The target is the DNA replication and repair protein RecF from Gammaproteobacteria, possibly just one domain of it: MIVEHVEVRCVRNVTEASLDLCPGLNVLVGPNGAGKTALLEALHLLIRGRSFRGRGVSFLLQHGAPALSVHLRGSDPVRGRVTLGMARERSSDTELRLNGEAVRQASVVAGLLPMQLLLPDLAELVFGSPRERRQWLDWGVFHVKHDYVDTLRDYVRSVRQRNAVLRTDDHETLQAWTGRMIELGEAVTEARQEYFDAVRPTVLECLETLAPGLAVTLEYHPGFQGDSLAEEVAESTPRDVKSGATQVGPHRADIRLGSERGRAAGVLSRGQGKALASALRIGQAKALLDEQGARSLFLIDDVWAELDDNHSVRFFGLLDRMDCQILATSTHEPGLAESFGAGRSKVFHVEQGVVSEHDRR

The starting design is a 73-residue minibinder: MSKELKKFAEEVVKDIVYGYKDIRFAVELKDGDVIVYLLDKNGKVLKEVDVSGLEDDWDIYFFMNDEIEEVAR

Predicted starting complex, target first:
Amino acid sequence: MIVEHVEVRCVRNVTEASLDLCPGLNVLVGPNGAGKTALLEALHLLIRGRSFRGRGVSFLLQHGAPALSVHLRGSDPVRGRVTLGMARERSSDTELRLNGEAVRQASVVAGLLPMQLLLPDLAELVFGSPRERRQWLDWGVFHVKHDYVDTLRDYVRSVRQRNAVLRTDDHETLQAWTGRMIELGEAVTEARQEYFDAVRPTVLECLETLAPGLAVTLEYHPGFQGDSLAEEVAESTPRDVKSGATQVGPHRADIRLGSERGRAAGVLSRGQGKALASALRIGQAKALLDEQGARSLFLIDDVWAELDDNHSVRFFGLLDRMDCQILATSTHEPGLAESFGAGRSKVFHVEQGVVSEHDRR
Amino acid sequence: MSKELKKFAEEVVKDIVYGYKDIRFAVELKDGDVIVYLLDKNGKVLKEVDVSGLEDDWDIYFFMNDEIEEVAR
Repeated sequence: MIVEHVEVRCVRNVTEASLDLCPGLNVLVGPNGAGKTALLEALHLLIRGRSFRGRGVSFLLQHGAPALSVHLRGSDPVRGRVTLGMARERSSDTELRLNGEAVRQASVVAGLLPMQLLLPDLAELVFGSPRERRQWLDWGVFHVKHDYVDTLRDYVRSVRQRNAVLRTDDHETLQAWTGRMIELGEAVTEARQEYFDAVRPTVLECLETLAPGLAVTLEYHPGFQGDSLAEEVAESTPRDVKSGATQVGPHRADIRLGSERGRAAGVLSRGQGKALASALRIGQAKALLDEQGARSLFLIDDVWAELDDNHSVRFFGLLDRMDCQILATSTHEPGLAESFGAGRSKVFHVEQGVVSEHDRR
Repeated sequence: MSKELKKFAEEVVKDIVYGYKDIRFAVELKDGDVIVYLLDKNGKVLKEVDVSGLEDDWDIYFFMNDEIEEVAR
């Protein structure tokens, strides 16, 4: 899907903005605090259902405004014309519409437009908690396996049911709920492993482009030891009974990022960590493109300040070769817009929440 | 949807914190947003976690499992 038009109303300092995007690189230029990140956040809210700043929808609502809204129009090779919109009044639920019809599930919207987010803290995907890497993995599986969310939901419910039995005198049913949990945990693990094995070569290929000669390993850890979830759960059950909680399973999973000298988080430089995190994000988008023909939208917040010139050229060069659509922010007009090829970039100026477009005669 | 999300958060967080002797919690619906407060045994706020925009019990479970583990150690 390619986004052609975006409208944002009453989000942070942006009262009203209208942007006609090009299929390639779109750059929002302006001083810090002008509203550039607010525009990215509005799109992220529309597609992913929440702010990337870890705050709720009411936090994005412009002071004194009764409501906010975000609307986009785009074209999709399969669906044709797509219109997507959301609106939120203070203290109300978010209303979400696809082609004018109300949508109950935010995951329907998230599935329409694969979206990669690159923030200044990009390297937290490598150096941060296992949660970041699990979210990366599950997001990838979600885009290739349509029943995956139902499997995850059923697994979590089985864990909670088993926990309830662990905590009560009803331990006679423990084996039945443990059996159900194992069956679903194996299904989650199989889906994750299959995806990870499929995407790993593409990630490593992207890393070679972004940081030539950087050798890393990527290993999926399913949240239990050995080849059998059943054996690990059986071994942990005495501890589980004592604690009243399930200790092992795919809810404990991680991706181990390693190098020749140990875990990546302990040995990589910040710049190497950013290159690996970029490779994880770009590799996931490339795998979707290669397997399904699905193009991703890249939201990139002030990444030029964090990349040196050589890394920036490799990074945007790789995105350009993938024919990705990009919406990026910068404090000054970057020369990299020229490197995207003639007519494949567009610059918007943002000041005090107001967006204007350069005349490109 | 926010009232349902608050209910999911209450049920899921209650399940997770059961495994931690010194962690308590409260869930607030504030201006349509759902906030989880992680508390010590005395009621002191250790962390505020905004779960608004999460869909249901499965993603809250994964999200909050890490948050609770972090404040526990």

The target's site is rich in arginine. Its helices supply Arg131, Arg134, Arg157, Arg160 and Arg167, along with nonpolar residues such as Leu152 and Val156, while Arg50 lies in a loop and Arg88 in a strand. All structures and gains or losses in binding described here are computed, and none has been checked by experiment. Every change is made to the binder, and each variant is compared with the working design, the best one so far.

## Variant 1

Do G19P and F62Y together damage binding to the target? They don't; predicted binding improves.

In a binder loop, Gly19 only grazes the target's Ser243 and Ala245, whereas proline rests against them and may also stiffen the loop. In the second helix, Phe62 lies against the target's Leu152, Val156 and His251. Tyrosine instead meets Gln135 and hydrogen-bonds to Asp138, a bond that phenylalanine's ring, lacking a hydroxyl, cannot offer. Either change could account for the gain, and both enter the working design.

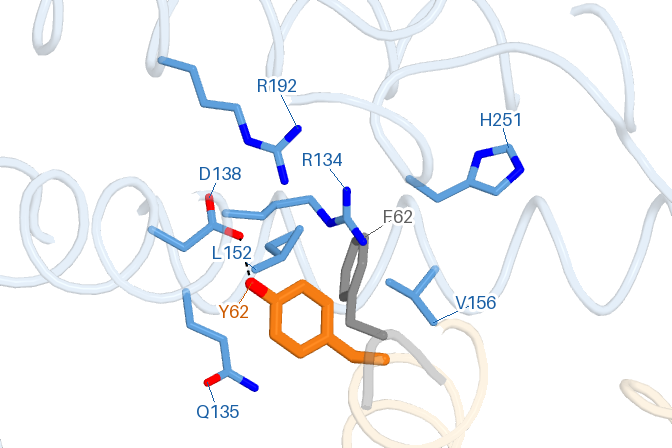
F62Y near the target's Gln135, Asp138, Leu152 and Val156, with the old side chain gray, the new one orange and target residues blue. Throughout, dashed lines are the polar contacts of just the one model drawn; the text goes by what most predictions agree on, which may be fewer bonds.

## Variant 2

Would you expect D31E, F63E and E70D to help the binder engage the target? No, modelled engagement seems about the same.

Glu31 keeps its loop's backbone hydrogen bond to the target's Arg88 and adds a salt bridge to Arg90. In the second helix, Glu63 pairs with the target's Arg50, which phenylalanine hardly reached, and Asp70 brushes Ser129. The binder's Pro19, however, slips off Ala245. New charge pairs do not guarantee a gain, and the working design stays as it is.

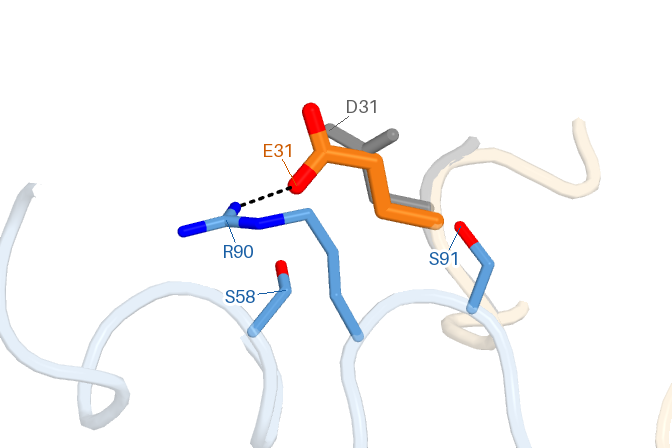
D31E beside the target's Ser58, Arg90 and Ser91.

## Variant 3

Weaker or stronger: the binder with K14E and D66G? Weaker, by prediction.

Position 14, in the first helix, has no lasting target contact as lysine or glutamate. In the second helix, Asp66 leans on the target's Arg131 and pairs with Arg134. Glycine gives up that pairing, although the binder's Glu69 takes over Arg134. With that replacement, the contacts leave the cause of the decline unclear. Neither change is kept.

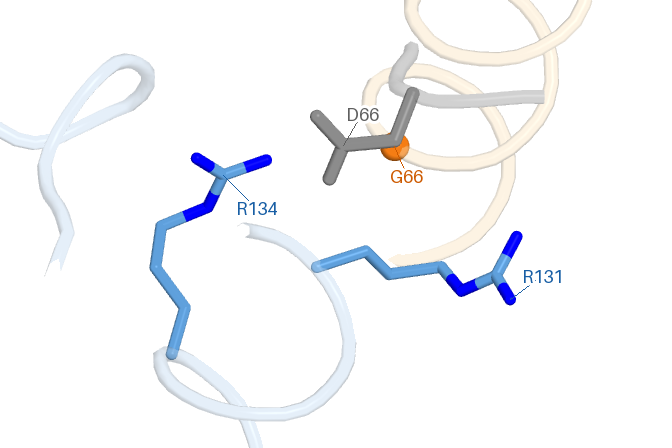
D66G with the target's Arg131 and Arg134.

## Variant 4

Would the variant with D15I, D31E and E70D bind more weakly than the working design, or more strongly? Much more weakly, the prediction says.

Asp15, in the binder's first helix, forms salt bridges with the target's Arg160 and Arg167. Isoleucine keeps the backbone hydrogen bond to Arg167 and lies against Arg160, but offers no negative charge. Glu31 and Asp70 make the same contacts as in variant 2, where they were tolerated, so suspicion falls on D15I. The variant is dropped.

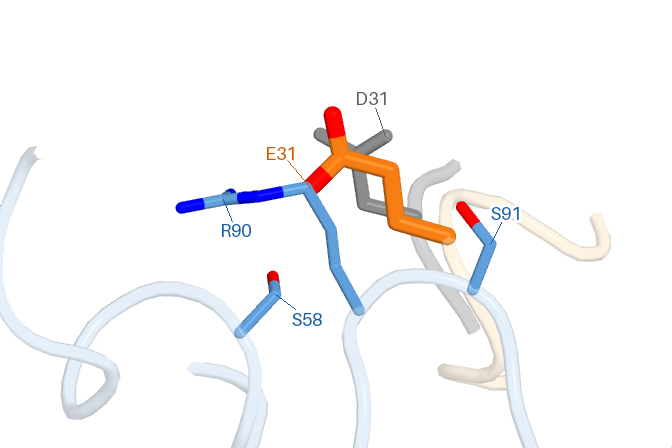
D31E and the target's Ser58, Arg90 and Ser91.

## Variant 5

Do Y18R, E55D and N65S harm binding? They do; computed binding suffers.

The binder's Tyr18 lies against the target's Arg167 and Gly244. Arginine here puts a positive charge next to Arg167, and the salt bridge from the binder's Asp15 to that residue disappears, plausibly as a consequence. Shortening the loop residue Glu55 loses its hydrogen bond to the backbone of the target's Ala106, while Ser65 gives up only a faint touch on His251. None of this is carried forward.

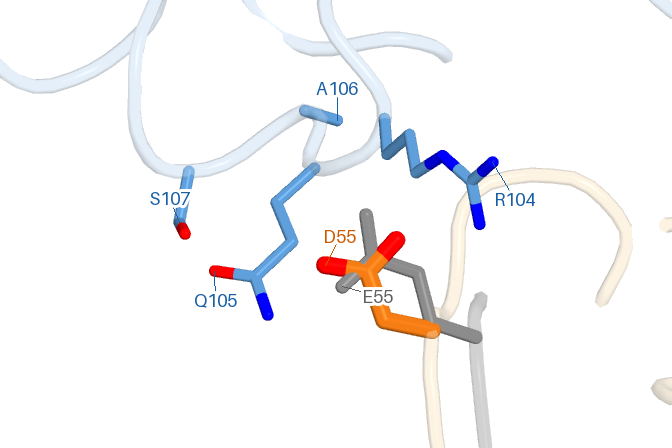
E55D alongside the target's Arg104, Gln105, Ala106 and Ser107.

## Variant 6

Would you expect S2A and D15T to help the binder engage? No, they are predicted to hinder it severely.

No reliable bound structure emerges, so we can reason only from the old contacts. Alanine lacks the hydroxyl that Ser2, at the start of the first helix, offers the target's Asp93. Threonine is polar but neutral, and cannot replace the salt bridges from Asp15 to the target's Arg160 and Arg167. The working design stands.

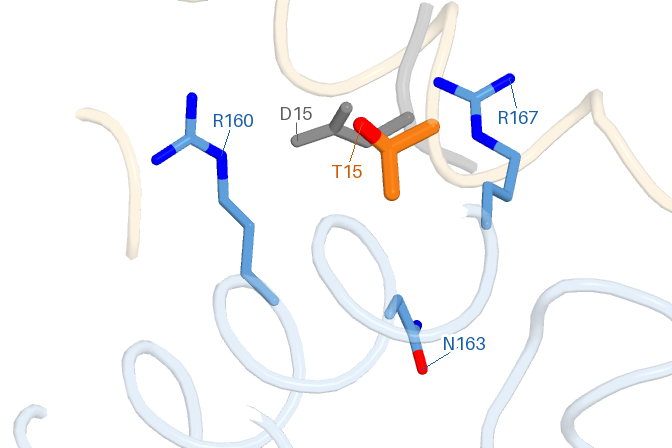
D15T by the target's Arg160, Asn163 and Arg167.

## Variant 7

Weaker or stronger: the binder with D15S, D50T and V51H? Far weaker in the model, which cannot place it with confidence.

Serine removes the charge at position 15. Threonine removes another from the binder's third strand, where Asp50 lies against the target's Arg55 and makes a backbone hydrogen bond to Arg50. Histidine adds bulk where the binder's Val51 only skims that same arginine. Their separate effects are unknown, and all are discarded.

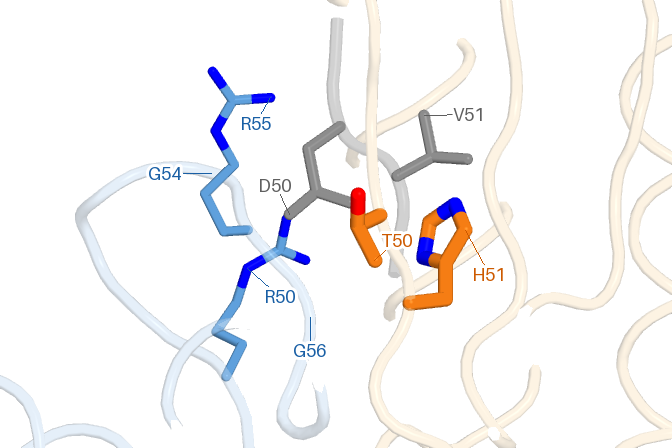
D50T and V51H near the target's Arg50, Gly54, Arg55 and Gly56.

## Variant 8

Would the variant with D15Q, L54Y and Y62H bind more weakly or more strongly? Much more weakly, most likely, as no dependable complex is predicted.

Gln15 could form hydrogen bonds, but has no charge to match the target's arginines. His62 is shorter than tyrosine and may fall short of the target's Asp138. Tyr54 puts a large ring in a binder loop where leucine just grazes the target's Arg50. The working design is unchanged.

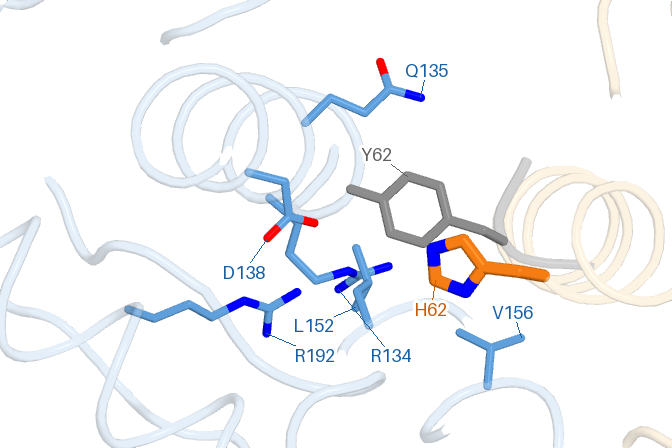
Y62H among the target's Gln135, Asp138, Leu152 and Val156.

## Variant 9

Do M1H, D56L and N65Q damage binding? They do; predicted binding suffers badly.

Leucine removes the salt bridge between the binder's loop residue Asp56 and the target's Arg157. The binder's Asp57 and Asp15 also stop pairing with Arg160, although Glu11 starts to. At the chain's tip, His1 loses methionine's hold on the target's Asp93. Gln65 gains a hydrogen bond to the backbone of the target's His251, apparently too little to make up for the disrupted charge pairs. The variant is set aside.

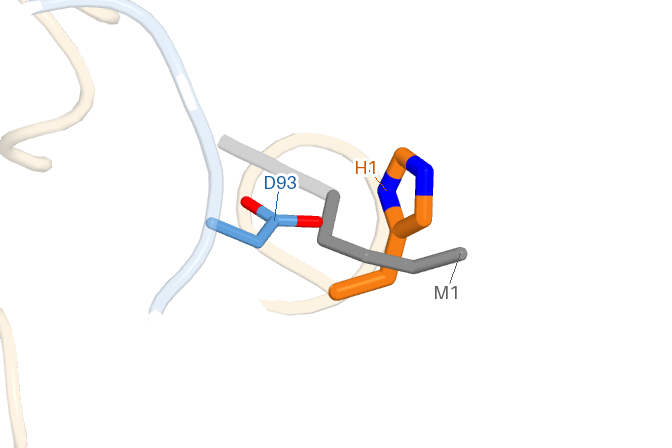
M1H next to the target's Asp93.

## Variant 10

Would you expect D33M, E55F and Y61E to help engagement? No, they should hinder it greatly, and the calculation finds no convincing bound arrangement.

Asp33, in the binder's second strand, hydrogen-bonds to the target's Ser58 and the backbone of Val57 and Ser58, and pairs with Arg88. Methionine is ill suited to that polar work. Phe55 likewise removes a carboxylate, beside the backbone of the target's Ala106. Glu61 strips away a ring that covers the target's Val156, Val159 and Arg160. Any of these could be costly, and none is kept.

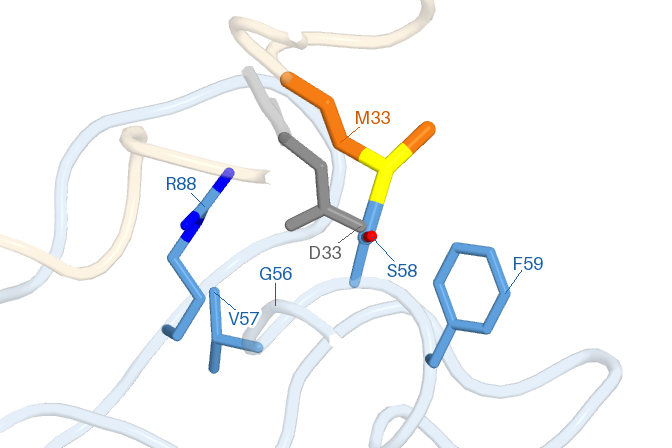
D33M with the target's Gly56, Val57, Ser58 and Arg88.

## Variant 11

Weaker or stronger: the binder with D15R, L54V and E69K? Far weaker by computation, with no trustworthy placement on the target.

Arg15 would face the target's Arg160 and Arg167, and Lys69, in the second helix, would face Arg252. Both turn an attraction into a likely repulsion. Val54 trims a side chain that has little contact, so the charge reversals seem the likelier cause. The working design remains.

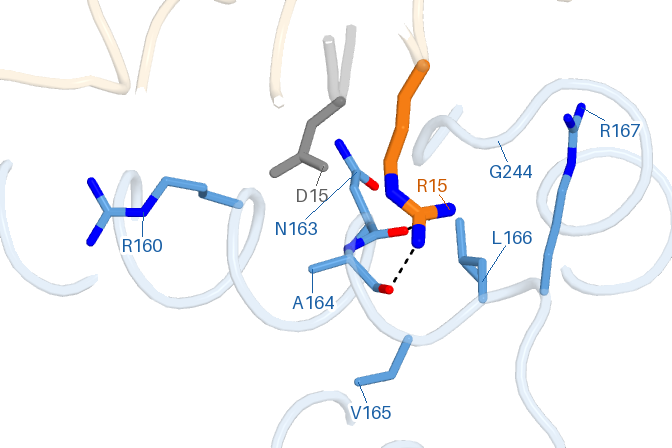
D15R near the target's Arg160, Asn163 and Arg167.

## Variant 12

Would the variant with F63E, D66G and E70D bind more weakly than the working design, or more strongly? More strongly, according to the prediction.

All these changes lie in the binder's second helix. Glu63 pairs with the target's Arg50 and hydrogen-bonds to Gln135, where phenylalanine made only glancing contact. Gly66 gives up Arg134, which the binder's Glu69 picks up. Asp70, replacing a glutamate with no steady partner, hydrogen-bonds to the target's Ser129 and pairs with Arg131.

Each change has appeared before without a gain, so context matters. Perhaps removing the side chain at 66 eases a crowded run of acids and lets its neighbors settle against the target. This becomes the working design.

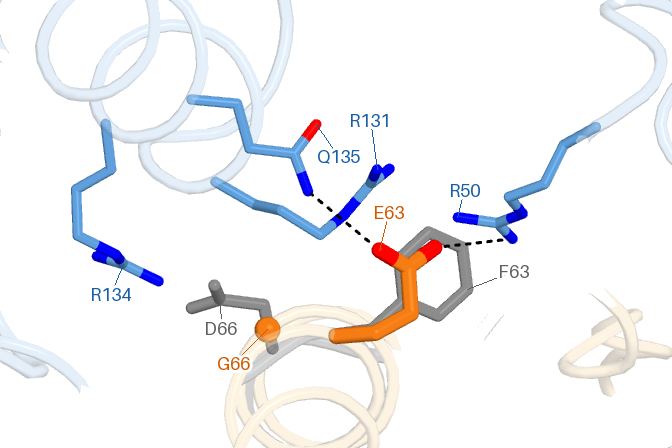
F63E and D66G with the target's Arg50, Arg131, Arg134 and Gln135.

## Variant 13

Do Y18F, Y20N and L54A impair binding? They do, heavily, in the model, and no credible complex forms.

Phe18 keeps the ring that lay against the target's Arg167 and Gly244 but loses the hydroxyl. Asn20 replaces a loop tyrosine that hardly reaches the target's Arg252, and Ala54 shrinks a leucine that now rests on Arg50. These modest contacts do not readily explain so large a drop; the binder's own fold may be affected. The changes are rejected.

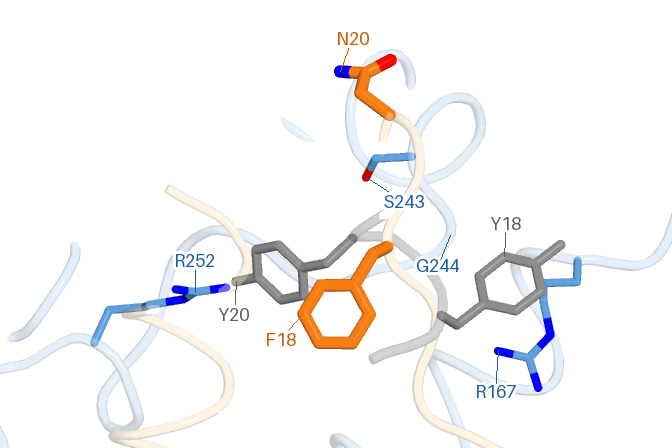
Y18F and Y20N by the target's Arg167, Ser243, Gly244 and Arg252.

## Variant 14

Would you expect E11M and D33E to help the binder engage? No, they are predicted to hinder it.

Position 11, in the first helix, only brushes the target's Arg160 either way. Glu33 preserves the charge and a hydrogen bond to the target's Ser58, yet loses the backbone bonds to Val57 and Ser58 and the salt bridge to Arg88. The binder's Asp31 also lets go of Arg88. Glutamate appears too long for this snug spot, and the working design keeps Glu11 and Asp33.

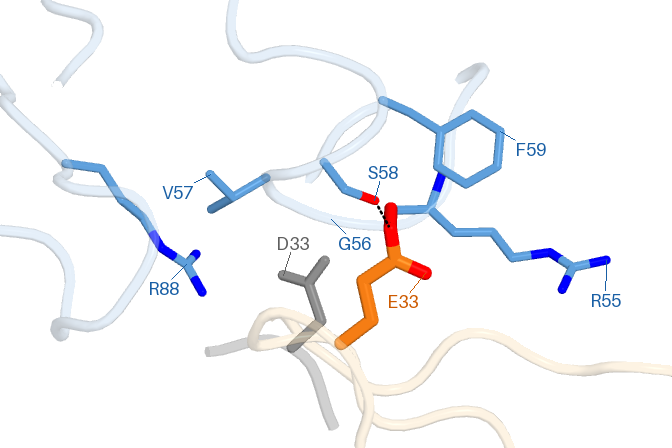
D33E against the target's Gly56, Val57, Ser58 and Arg88.

## Variant 15

Weaker or stronger: the binder with M1S and D15I? Weaker, as modelled.

Ser1 has less contact with the target's Asp93 than methionine does. Ile15 again retains the backbone bond to the target's Arg167 while forfeiting the salt bridges to it and Arg160. The drop is milder than in variant 4, but both the working design and the accompanying changes differ. Neither change is adopted.

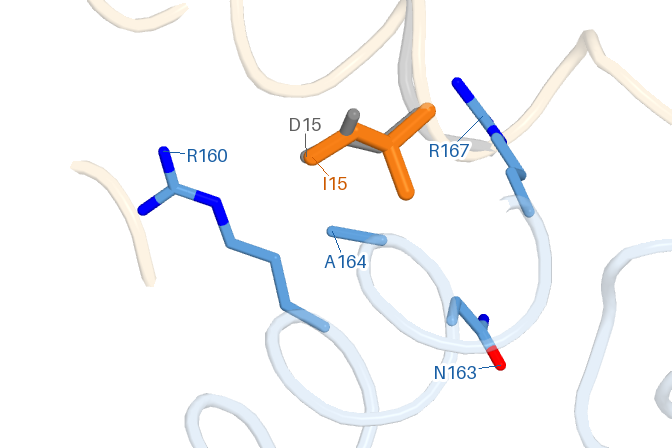
D15I beside the target's Arg160, Asn163 and Arg167.

## Variant 16

Would the variant with D15N, D57V and Y62F bind more weakly or more strongly? Far more weakly, most likely; its computed position on the target is unreliable.

Asn15 has aspartate's shape without its charge. Val57 removes the acid at the start of the second helix that pairs with the target's Arg157 and Arg160, so Arg160 loses its partners on both binder helices. Phe62 also lacks the hydroxyl that reaches the target's Asp138. The working design holds.

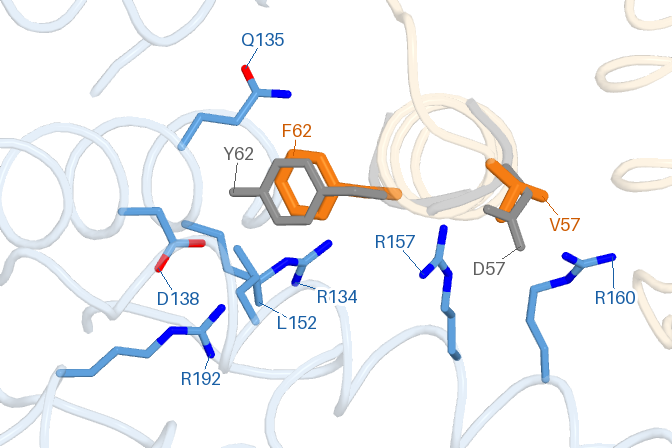
Y62F and D57V, laid onto the earlier design's pose, with the target's Asp138, Leu152, Arg157 and Arg160.

## Variant 17

Do D31T, Y62N and D70E damage binding? They do; predicted binding declines.

Thr31 keeps the backbone bond to the target's Arg88, which needs no particular side chain. Asn62 finds hydrogen bonds to the target's Arg134 and the backbone of Arg131, but abandons tyrosine's contacts with Gln135, Asp138 and Leu152. Glu70 still pairs with Arg131 but loses Ser129. The lost ring and the longer acid are both plausible causes, and the variant is not kept.

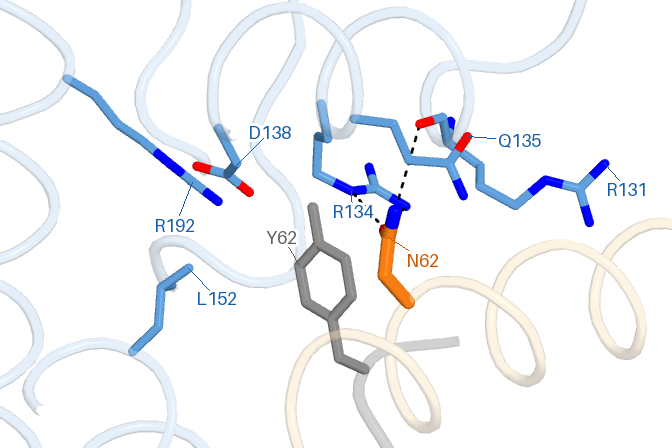
Y62N amid the target's Arg131, Arg134, Gln135, Asp138 and Leu152.

## What this target wants

The best design overall is variant 12, which carries G19P, F62Y, F63E, D66G and E70D. It is predicted to bind better than the starting design, with a confidently modelled interface.

Its sequence is: MSKELKKFAEEVVKDIVYPYKDIRFAVELKDGDVIVYLLDKNGKVLKEVDVSGLEDDWDIYYEMNGEIEDVAR

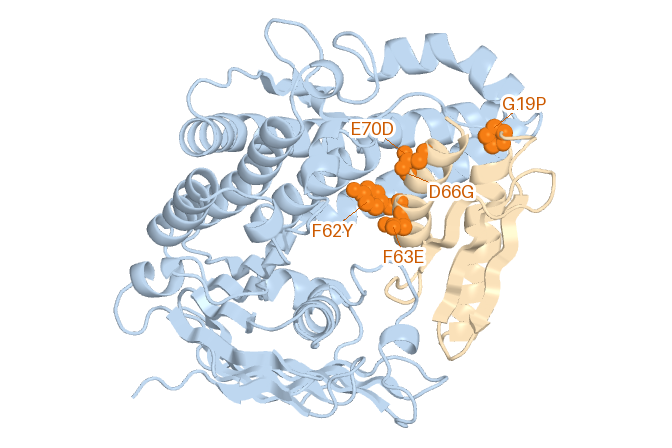
The whole final complex, with the target pale blue, the binder pale orange and the side chains that differ from the start as orange spheres.

The predictions favor acids placed precisely against the target's arginines. The binder's Asp15, facing Arg160 and Arg167, has the most consistent support: every variant replacing it fares worse, though always with other changes present. Binder position 33 appears to need the short reach of aspartate for the target's Val57, Ser58 and Arg88. The binder's Asp56 and Asp57 cover the target's Arg157 and Arg160, while Glu63, Glu67, Glu69 and Asp70 meet Arg50, Arg131, Arg134 and Arg252, in combination with glycine at 66.

Among these charges, the predictions favor rings. The binder's Trp58 and Tyr61 cover the target helix around Val156, although Trp58 was never varied. The binder's Tyr62 combines packing with a hydrogen bond to Asp138, and its Tyr18 and Pro19 rest on the target's loop from Ser243 to Ala245.

The predictions argue against positive charges at binder positions 15, 18 and 69, neutral replacements for the acids at 15, 33, 56 and 57, and smaller side chains at 62. Even swapping aspartate and glutamate calls for care, since the length of an acid can decide which partners it reaches.